The starting design is a 114-residue nanobody modelled against an Lrp/AsnC family transcriptional regulator from a Candidatus Bathyarchaeota archaeon. Every structure and binding outcome here is a computational prediction, not a measurement.

Target: MPILDEVDAKIINILKKDSRTPFTEIASTLGVSDSTIHVRLKKLKDDGILRGYTLDINEELMGKKIHGLAMINVNLGHLDEVVSALMRKESVIRIYETHGANDLIALINARDLDELREVLIEIRKTENIASTALTTILKIWK

Starting design: QVQLVESGGGLVQVGGSLRLSCVVSGSVSDIQLAGWYRQAPGKRREMVADILSSGKTFYAGSVKGRFTISRDNAKKTSYLQMNNVKPEDTGVYYCRLISYRSYWGQGTQVTVSS

The two are predicted to dock like this:
């Protein structure tokens, strides 16, 4: 298990606020050399702690204005088969395996209600799904 | 950065065999699914085979029994063994990885000739 020290944690916190922060600024803020920042970032990447960089995009402004949660139960022994099928669907952006009332919860982004309906139909057609229930997300507060 | 590089494509005769490889370069953790897709001219890209992190495999009906997907975690490589190939197997084959995000290779051409 990789061990983070105080410098590693501070680097991560700075980059979480703005991943484009120049290394020279990070080094200056932490009172360390530029080379220390380079070495620590390489360690964080090699250890798998820092998986990569991505964009946080307002999907609503990109035209994907509808969000849904599909609560899914699968036939016994077929969880991996259903997960594989759901992973192939571009509109399914997250899949949670849960304990309790549902086996899976899938987060869906769609442009409109017609697309959301189409995605739900495709999910229901997936072999070995025992039941689905869709909840439309009205607003994301955080 | 993560890159997927396919190799092993080319010309193969009907009934023959071909093995495709997909090597992952760069740091990637938590690979949940590795897969192969193909696209014939004028057609949509279709799933050929998937292998989950559990080792379970899934195949398109058109290739089941003829193709085998596998992986070597030590070499960060996935393989598609194509046996008893048919003309309809012709197309560009793409490898795919799903982890935190989805990655695609650039594709390798497979051409099945009589």
């Amino acid at each position: 298990m990789p061990i983070l020290d105080e410098v590693d944690a501070k680097i991560i916190n700075i980059l979480k606020k703005d991943s484009r922060t120049p290394f020279t600024e990070i080094a200056s803020t932490l009172g360390v050399s530029d080379s220390t920042i380079h070495v620590r970032l390489k360690k964080l990447k090699d250890d798998g702690i820092l998986r990569g960089y991505t964009l946080d995009i307002n999907e609503e402004l990109m035209g994907k204005k509808i969000h849904g949660l599909a609560m899914i139960n699968v036939n016994l022994g077929h969880l991996d088969e259903v997960v594989s099928a759901l992973m192939r669907k571009e509109s399914v952006i997250r899949i949670y395996e849960t304990h309790g009332a549902n086996d899976l919860i899938a987060l869906i982004n769609a442009r409109d209600l017609d697309e959301l309906r189409e995605v739900l139909i495709e999910i229901r057609k997936t072999e070995n799904i025992a039941s689905t229930a869709l909840t439309t997300i009205l607003k994301i507060w955080k | 950065q993560v890159q997927l590089v396919e190799s092993g494509g080319g010309l193969v005769q009907v009934g023959g065999s071909l093995r495709l490889s997909c090597v992952v370069s760069g740091s990637v953790s938590d690979i949940q699914l590795a897969g192969w897709y193909r696209q014939a001219p004028g057609k949509r890209r279709e799933m050929v085979a998937d292998i989950l992190s559990s080792g379970k495999t899934f195949y398109a009906g058109s290739v089941k029994g003829r193709f085998t997907i596998s992986r070597d975690n030590a070499k960060k490589t996935s393989y598609l063994q194509m046996n008893n190939v048919k003309p309809e197997d012709t197309g560009v084959y793409y490898c795919r990885l799903i982890s935190y995000r989805s990655y695609w290779g650039q594709g390798t051409q497979v051409t099945v000739s009589s």

Numbering runs sequentially along each chain and follows no antibody scheme. The nanobody sits on the target helix spanning D80 to R88. Its Q32 and L33 (CDR1) and I98 (CDR3) gather around target M87, while its framework residues Y37 and M47 lie against target R88. CDR2 covers target D80, E81 and S84, and also reaches R88. Off the helix, binder D30 and Y100 meet the target's loop residue R51.

## Step 1: Q32R and S54R

Binder Q32 rests on target M87, and S54 in CDR2 hydrogen-bonds to target D80. With arginine at both, the design is expected to be a stronger binder and becomes the working design. R54 forms salt bridges with target D80 and E97, which probably outweigh the cost of placing R32 near the positive target R51.

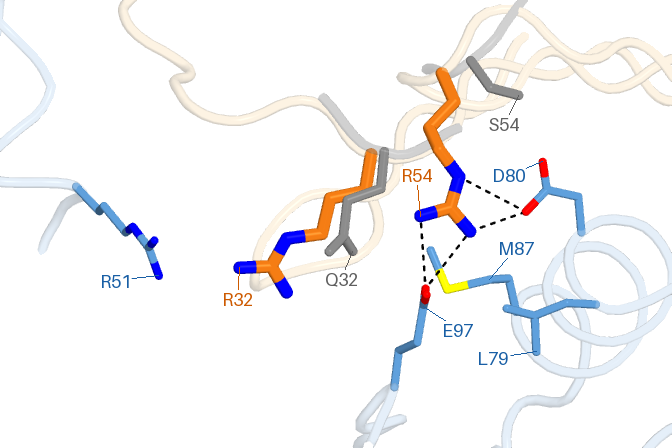
Q32R and S54R near target R51, D80, M87 and E97, with old side chains gray, new ones orange and target residues blue. Only one of the repeated predictions is pictured each time, with dashes for its possible hydrogen bonds; a bond that most other predictions lack is treated as absent in the text.

## Step 2: R32K and R54S

Binder R32, near target R51, becomes lysine, and R54, paired with target D80 and E97, returns to serine. This is a predicted loss, so both arginines stay. K32 lies against target M87, while S54 offers only a hydrogen bond to D80. The missing salt bridges are the likelier cause.

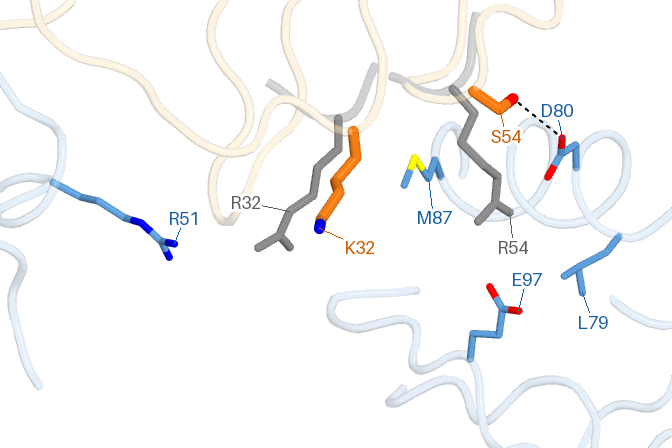
R32K and R54S with target R51, D80, M87 and E97.

## Step 3: D50I and R54E

In CDR2, D50 hydrogen-bonds to target S84 and pairs with target R88, while R54 pairs with target D80 and E97. Mutating them to isoleucine and glutamate brings a large predicted loss, and neither is kept. The variant cannot be placed reliably. Plausibly, isoleucine leaves R88 without its counter-charge, and glutamate repels the target's acids.

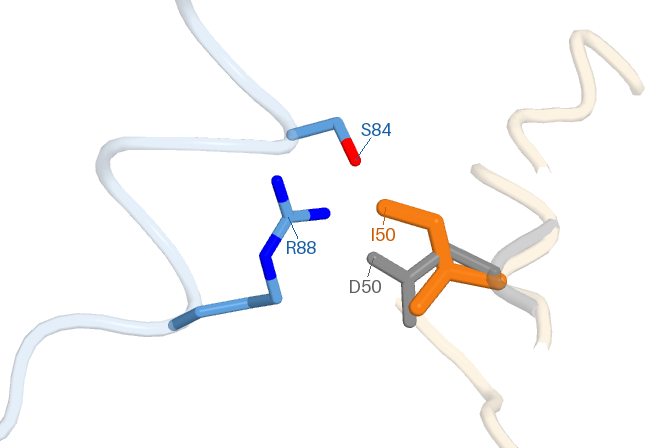
D50I laid onto the earlier pose, beside target S84 and R88.

## Step 4: D50F and Y100N

Phenylalanine replaces binder D50, the partner of target S84 and R88. Asparagine replaces Y100 in CDR3, which lies against target R51 and hydrogen-bonds to its backbone. The variant is expected to be a much weaker binder and is dropped. No dependable pose emerges; a bulky ring in a polar site and the lost tyrosine could each contribute.

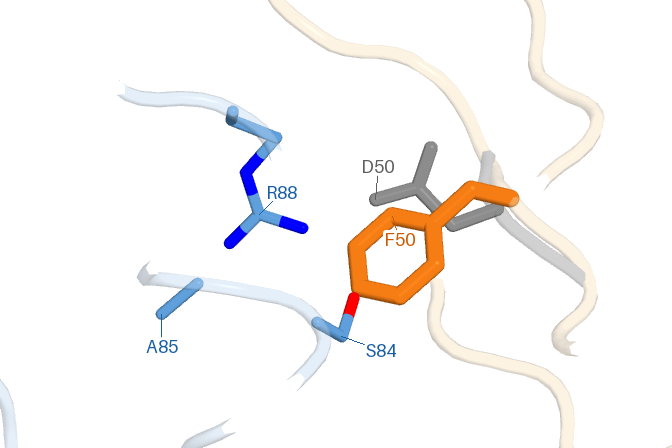
D50F overlaid on the earlier pose, with target S84, A85 and R88.

## Step 5: D50T

Binder D50 alone changes, putting a small, neutral, polar residue opposite target S84 and R88. The predicted loss is large, and aspartate stays. The nanobody's position becomes uncertain, suggesting that with the rest of CDR2 as it stands, the pose relies on the salt bridge to R88.

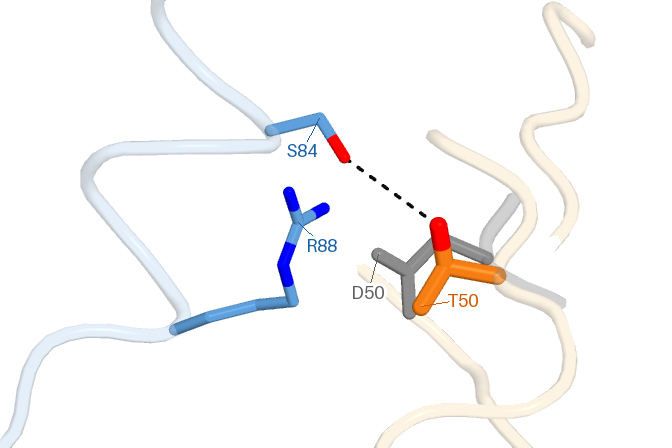
D50T beside target S84 and R88.

## Step 6: D30L, R54Q and F58Y

Binder D30 in CDR1 pairs with target R51, R54 pairs with target D80 and E97, and F58 in CDR2 covers target D80, E81 and S84. The triple mutant is expected to be a far weaker binder and is set aside. It has no reliable pose. Removing charge pairs from separate loops may be responsible, though the tyrosine's effect cannot be separated.

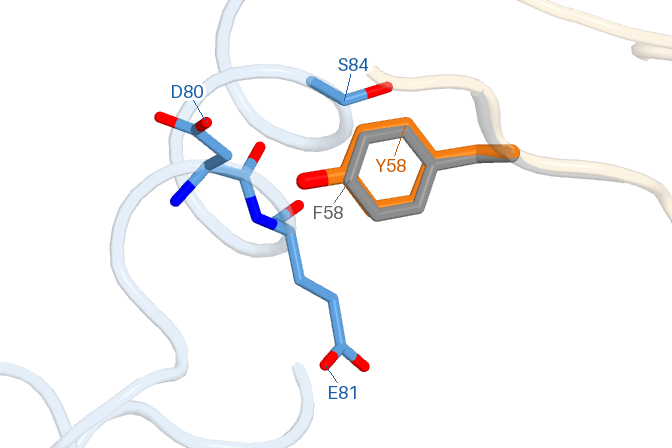
F58Y laid onto the earlier pose, with target D80, E81 and S84.

## Step 7: D50T and L52P

Threonine again replaces binder D50 opposite target S84 and R88, and proline replaces nearby L52, which lies on target D80 and S84. The pair gives a predicted gain and enters the working design.

T50 rests against target R88, and P52 only grazes S84. Elsewhere, binder R32 leaves target R51 for M87, Y37 trades packing on target R88 for a hydrogen bond to its backbone, and framework R44 pairs with target E118. Binder R54 loses target E97. Since D50T alone is a large predicted loss, proline probably permits a different seating that no longer needs the aspartate.

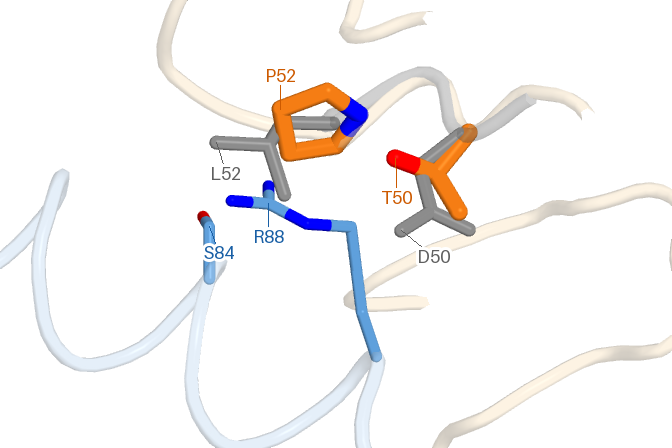
D50T and L52P near target S84 and R88, with the old binder laid onto the new pose.

## Step 8: I98V

Binder I98 in CDR3 touches target M87, and valine shortens it by one carbon. The result is expected to be a stronger binder and is carried forward. V98 touches the same methionine, so the contacts do not explain the gain; the smaller side chain may simply fit more easily.

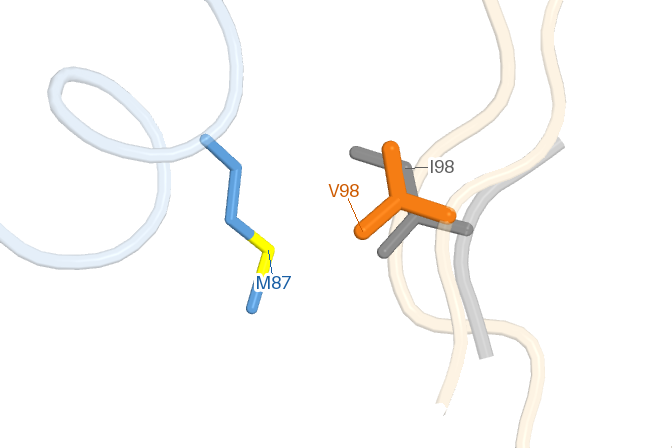
I98V against target M87.

## Step 9: L33N, F58D and Y100E

Binder L33, F58 and Y100 now lie against target M87, R88 and R51, respectively. Making them polar or acidic produces a large predicted loss, and the working design stands. No trustworthy pose remains. Although acids could pair with those arginines, they apparently cannot make up for so much lost nonpolar surface.

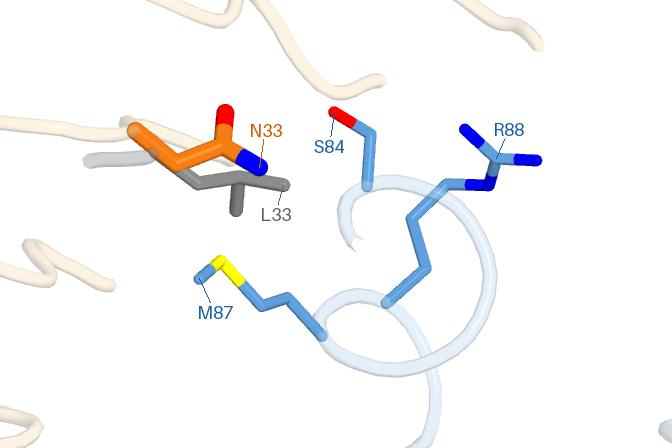
L33N overlaid on the earlier pose, with target S84, M87 and R88.

## Step 10: F58Q

Glutamine replaces binder F58, whose ring lies against target R88. This variant is expected to be a weaker binder and is not kept. Q58 still touches R88 and hydrogen-bonds to it, as do binder T50 and the backbone of K56, while the backbone of R54 bonds to target S84. A flat ring against the arginine seems to be worth more than these bonds, which must compete with water.

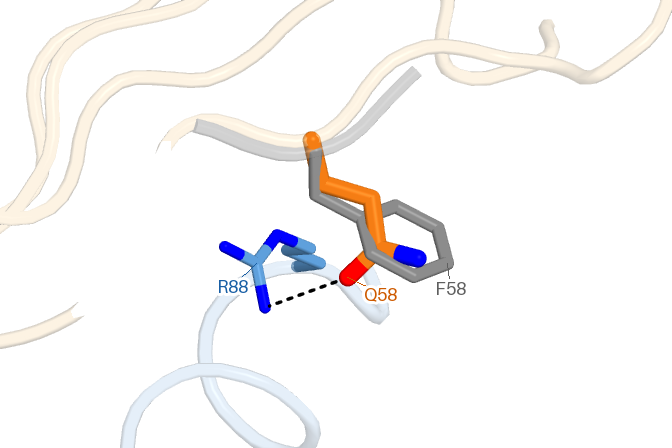
F58Q beside target R88.

## Step 11: R32L and P52Y

Binder R32, on target M87, becomes leucine, and P52, just brushing target S84, becomes tyrosine. A large predicted loss follows, and both are discarded. The complex is too uncertain to read. Tyrosine may crowd the helix or undo the seating from step 7, but leucine could share the blame.

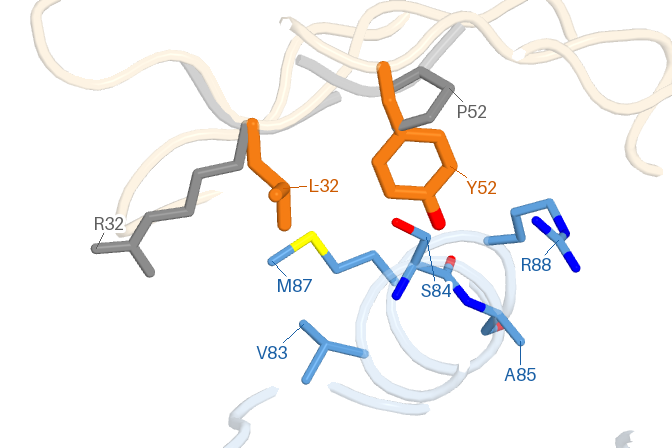
R32L and P52Y laid onto the earlier pose, near target S84, M87 and R88.

## Step 12: Y100H and R101Y

In CDR3, Y100 lies against target R51, and R101 has only a glancing contact with target T54. With histidine and tyrosine there, predicted binding is about the same, so the working design stays. H100 keeps the R51 contact, adds a hydrogen bond to it, and makes a backbone hydrogen bond with target R94. Y101 skims both arginines. The new bonds may just offset the smaller ring at 100.

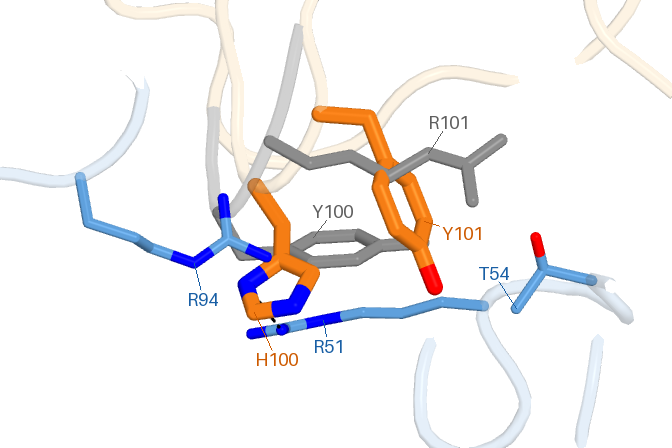
Y100H and R101Y with target R51, T54 and R94.

## Step 13: R32K and L33V

Binder R32 and L33 both touch target M87. Shortening them to lysine and valine is a predicted loss, and neither is adopted. Both still reach M87, so the contacts show no clear cause. Valine, which branches nearer the backbone, may cover the methionine less well.

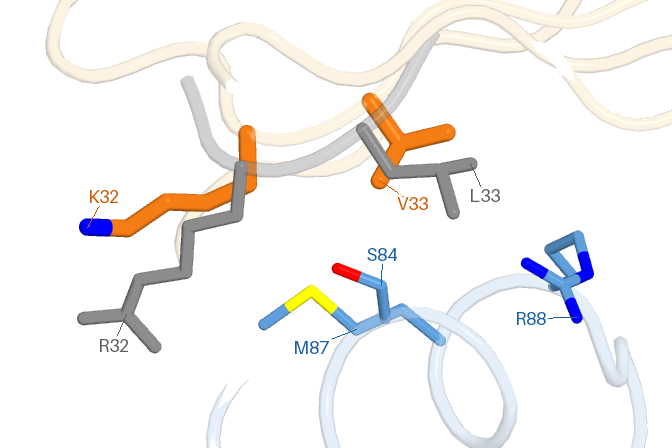
R32K and L33V near target S84, M87 and R88.

## Step 14: L33V and Y100F

Valine again replaces binder L33 on target M87, while Y100, on target R51, loses its hydroxyl. The design is expected to be a weaker binder and is dropped. Both contacts persist, and F100 makes a backbone hydrogen bond with target R94. L33V is common to this loss and the previous one, making it the suspect, though it is not tested alone.

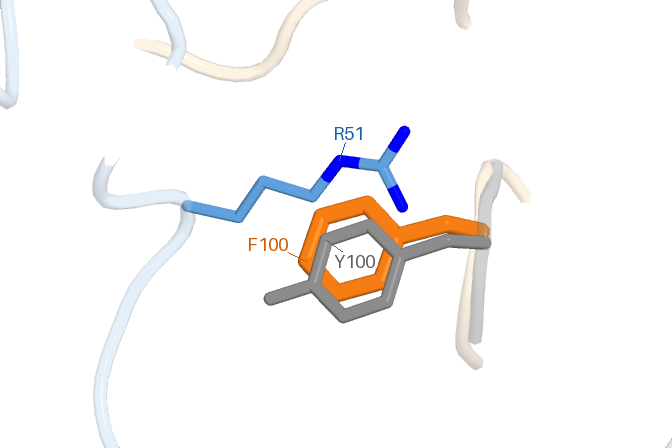
Y100F against target R51.

## Step 15: P52T, F58H and R101N

Binder P52 and R101 scarcely reach target S84 and T54, respectively, while F58 lies on target R88. Together the mutations give a predicted gain and join the working design. T52 remains marginal at S84, H58 keeps a ring against R88, and N101 hydrogen-bonds to target R94. Binder Y100 now also rests on R94, and S27 bonds to target D46. The added hold on R94 is a plausible reason, but no single mutation can be credited.

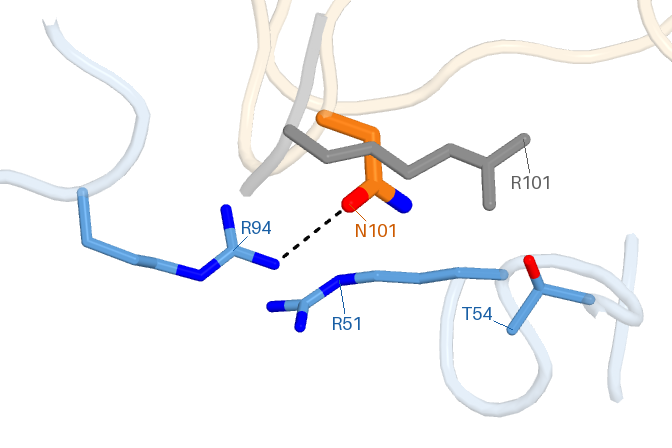
R101N with target R51, T54 and R94.

## Step 16: R32K

Lysine replaces binder R32 on target M87, this time alone. Predicted binding is essentially unchanged, and arginine stays. K32 keeps the contact, and binder Y100 gains a hydrogen bond to target R94. Either long side chain seems to serve, which further implicates R54S in step 2 and L33V in step 13, although those backgrounds differ.

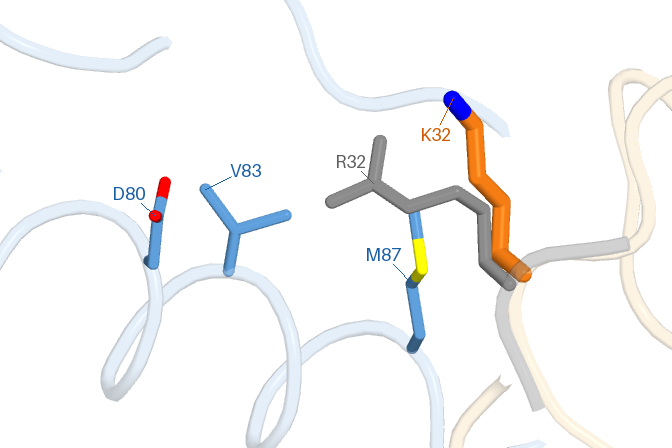
R32K near target D80, V83 and M87.

## The final design and what the target wants

The best design comes from step 15 and is expected to be a much stronger binder than the start. It carries Q32R, D50T, L52T, S54R, F58H, I98V and R101N, and its interface is predicted with confidence.

Final design: QVQLVESGGGLVQVGGSLRLSCVVSGSVSDIRLAGWYRQAPGKRREMVATITSRGKTHYAGSVKGRFTISRDNAKKTSYLQMNNVKPEDTGVYYCRLVSYNSYWGQGTQVTVSS

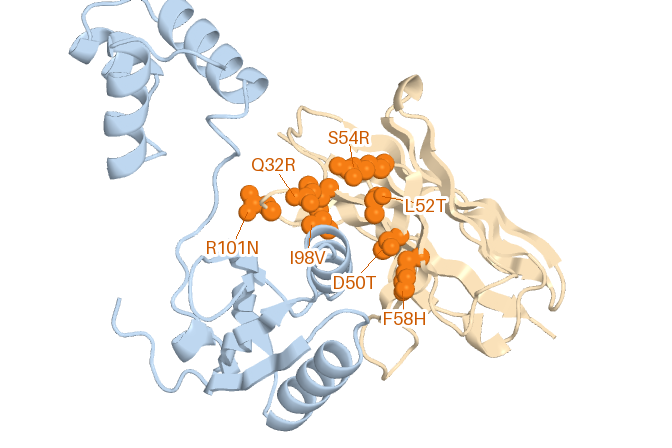
The final complex, with the target pale blue, the binder pale orange and side chains that differ from the start as orange spheres.

The predictions favor a binder built around target M87 and R88. Around M87, they favor leucine at binder position 33, valine over isoleucine at 98, and arginine or lysine at 32. Against R88, they favor a ring at binder position 58, supported by T50. Binder Y37 and R96 hydrogen-bond to the backbone of target R88 and M87, respectively.

At the edges, the models favor a ring at binder position 100 against target R51 and R94, with a hydrogen-bonding neighbor at 101. Framework R44 and R45 form salt bridges with target E115 and E90, although R44 also sits close to the positive target R111. Binder R54 appears valuable early but is not among the final contacts.

The predictions argue against shortening binder L33, replacing the ring at 58 with glutamine, or stripping several nonpolar contacts at once. Bulk at 52 is also suspect. Binder positions 50 and 52 are best varied together, since giving up D50 accompanies a predicted gain only when L52 changes too.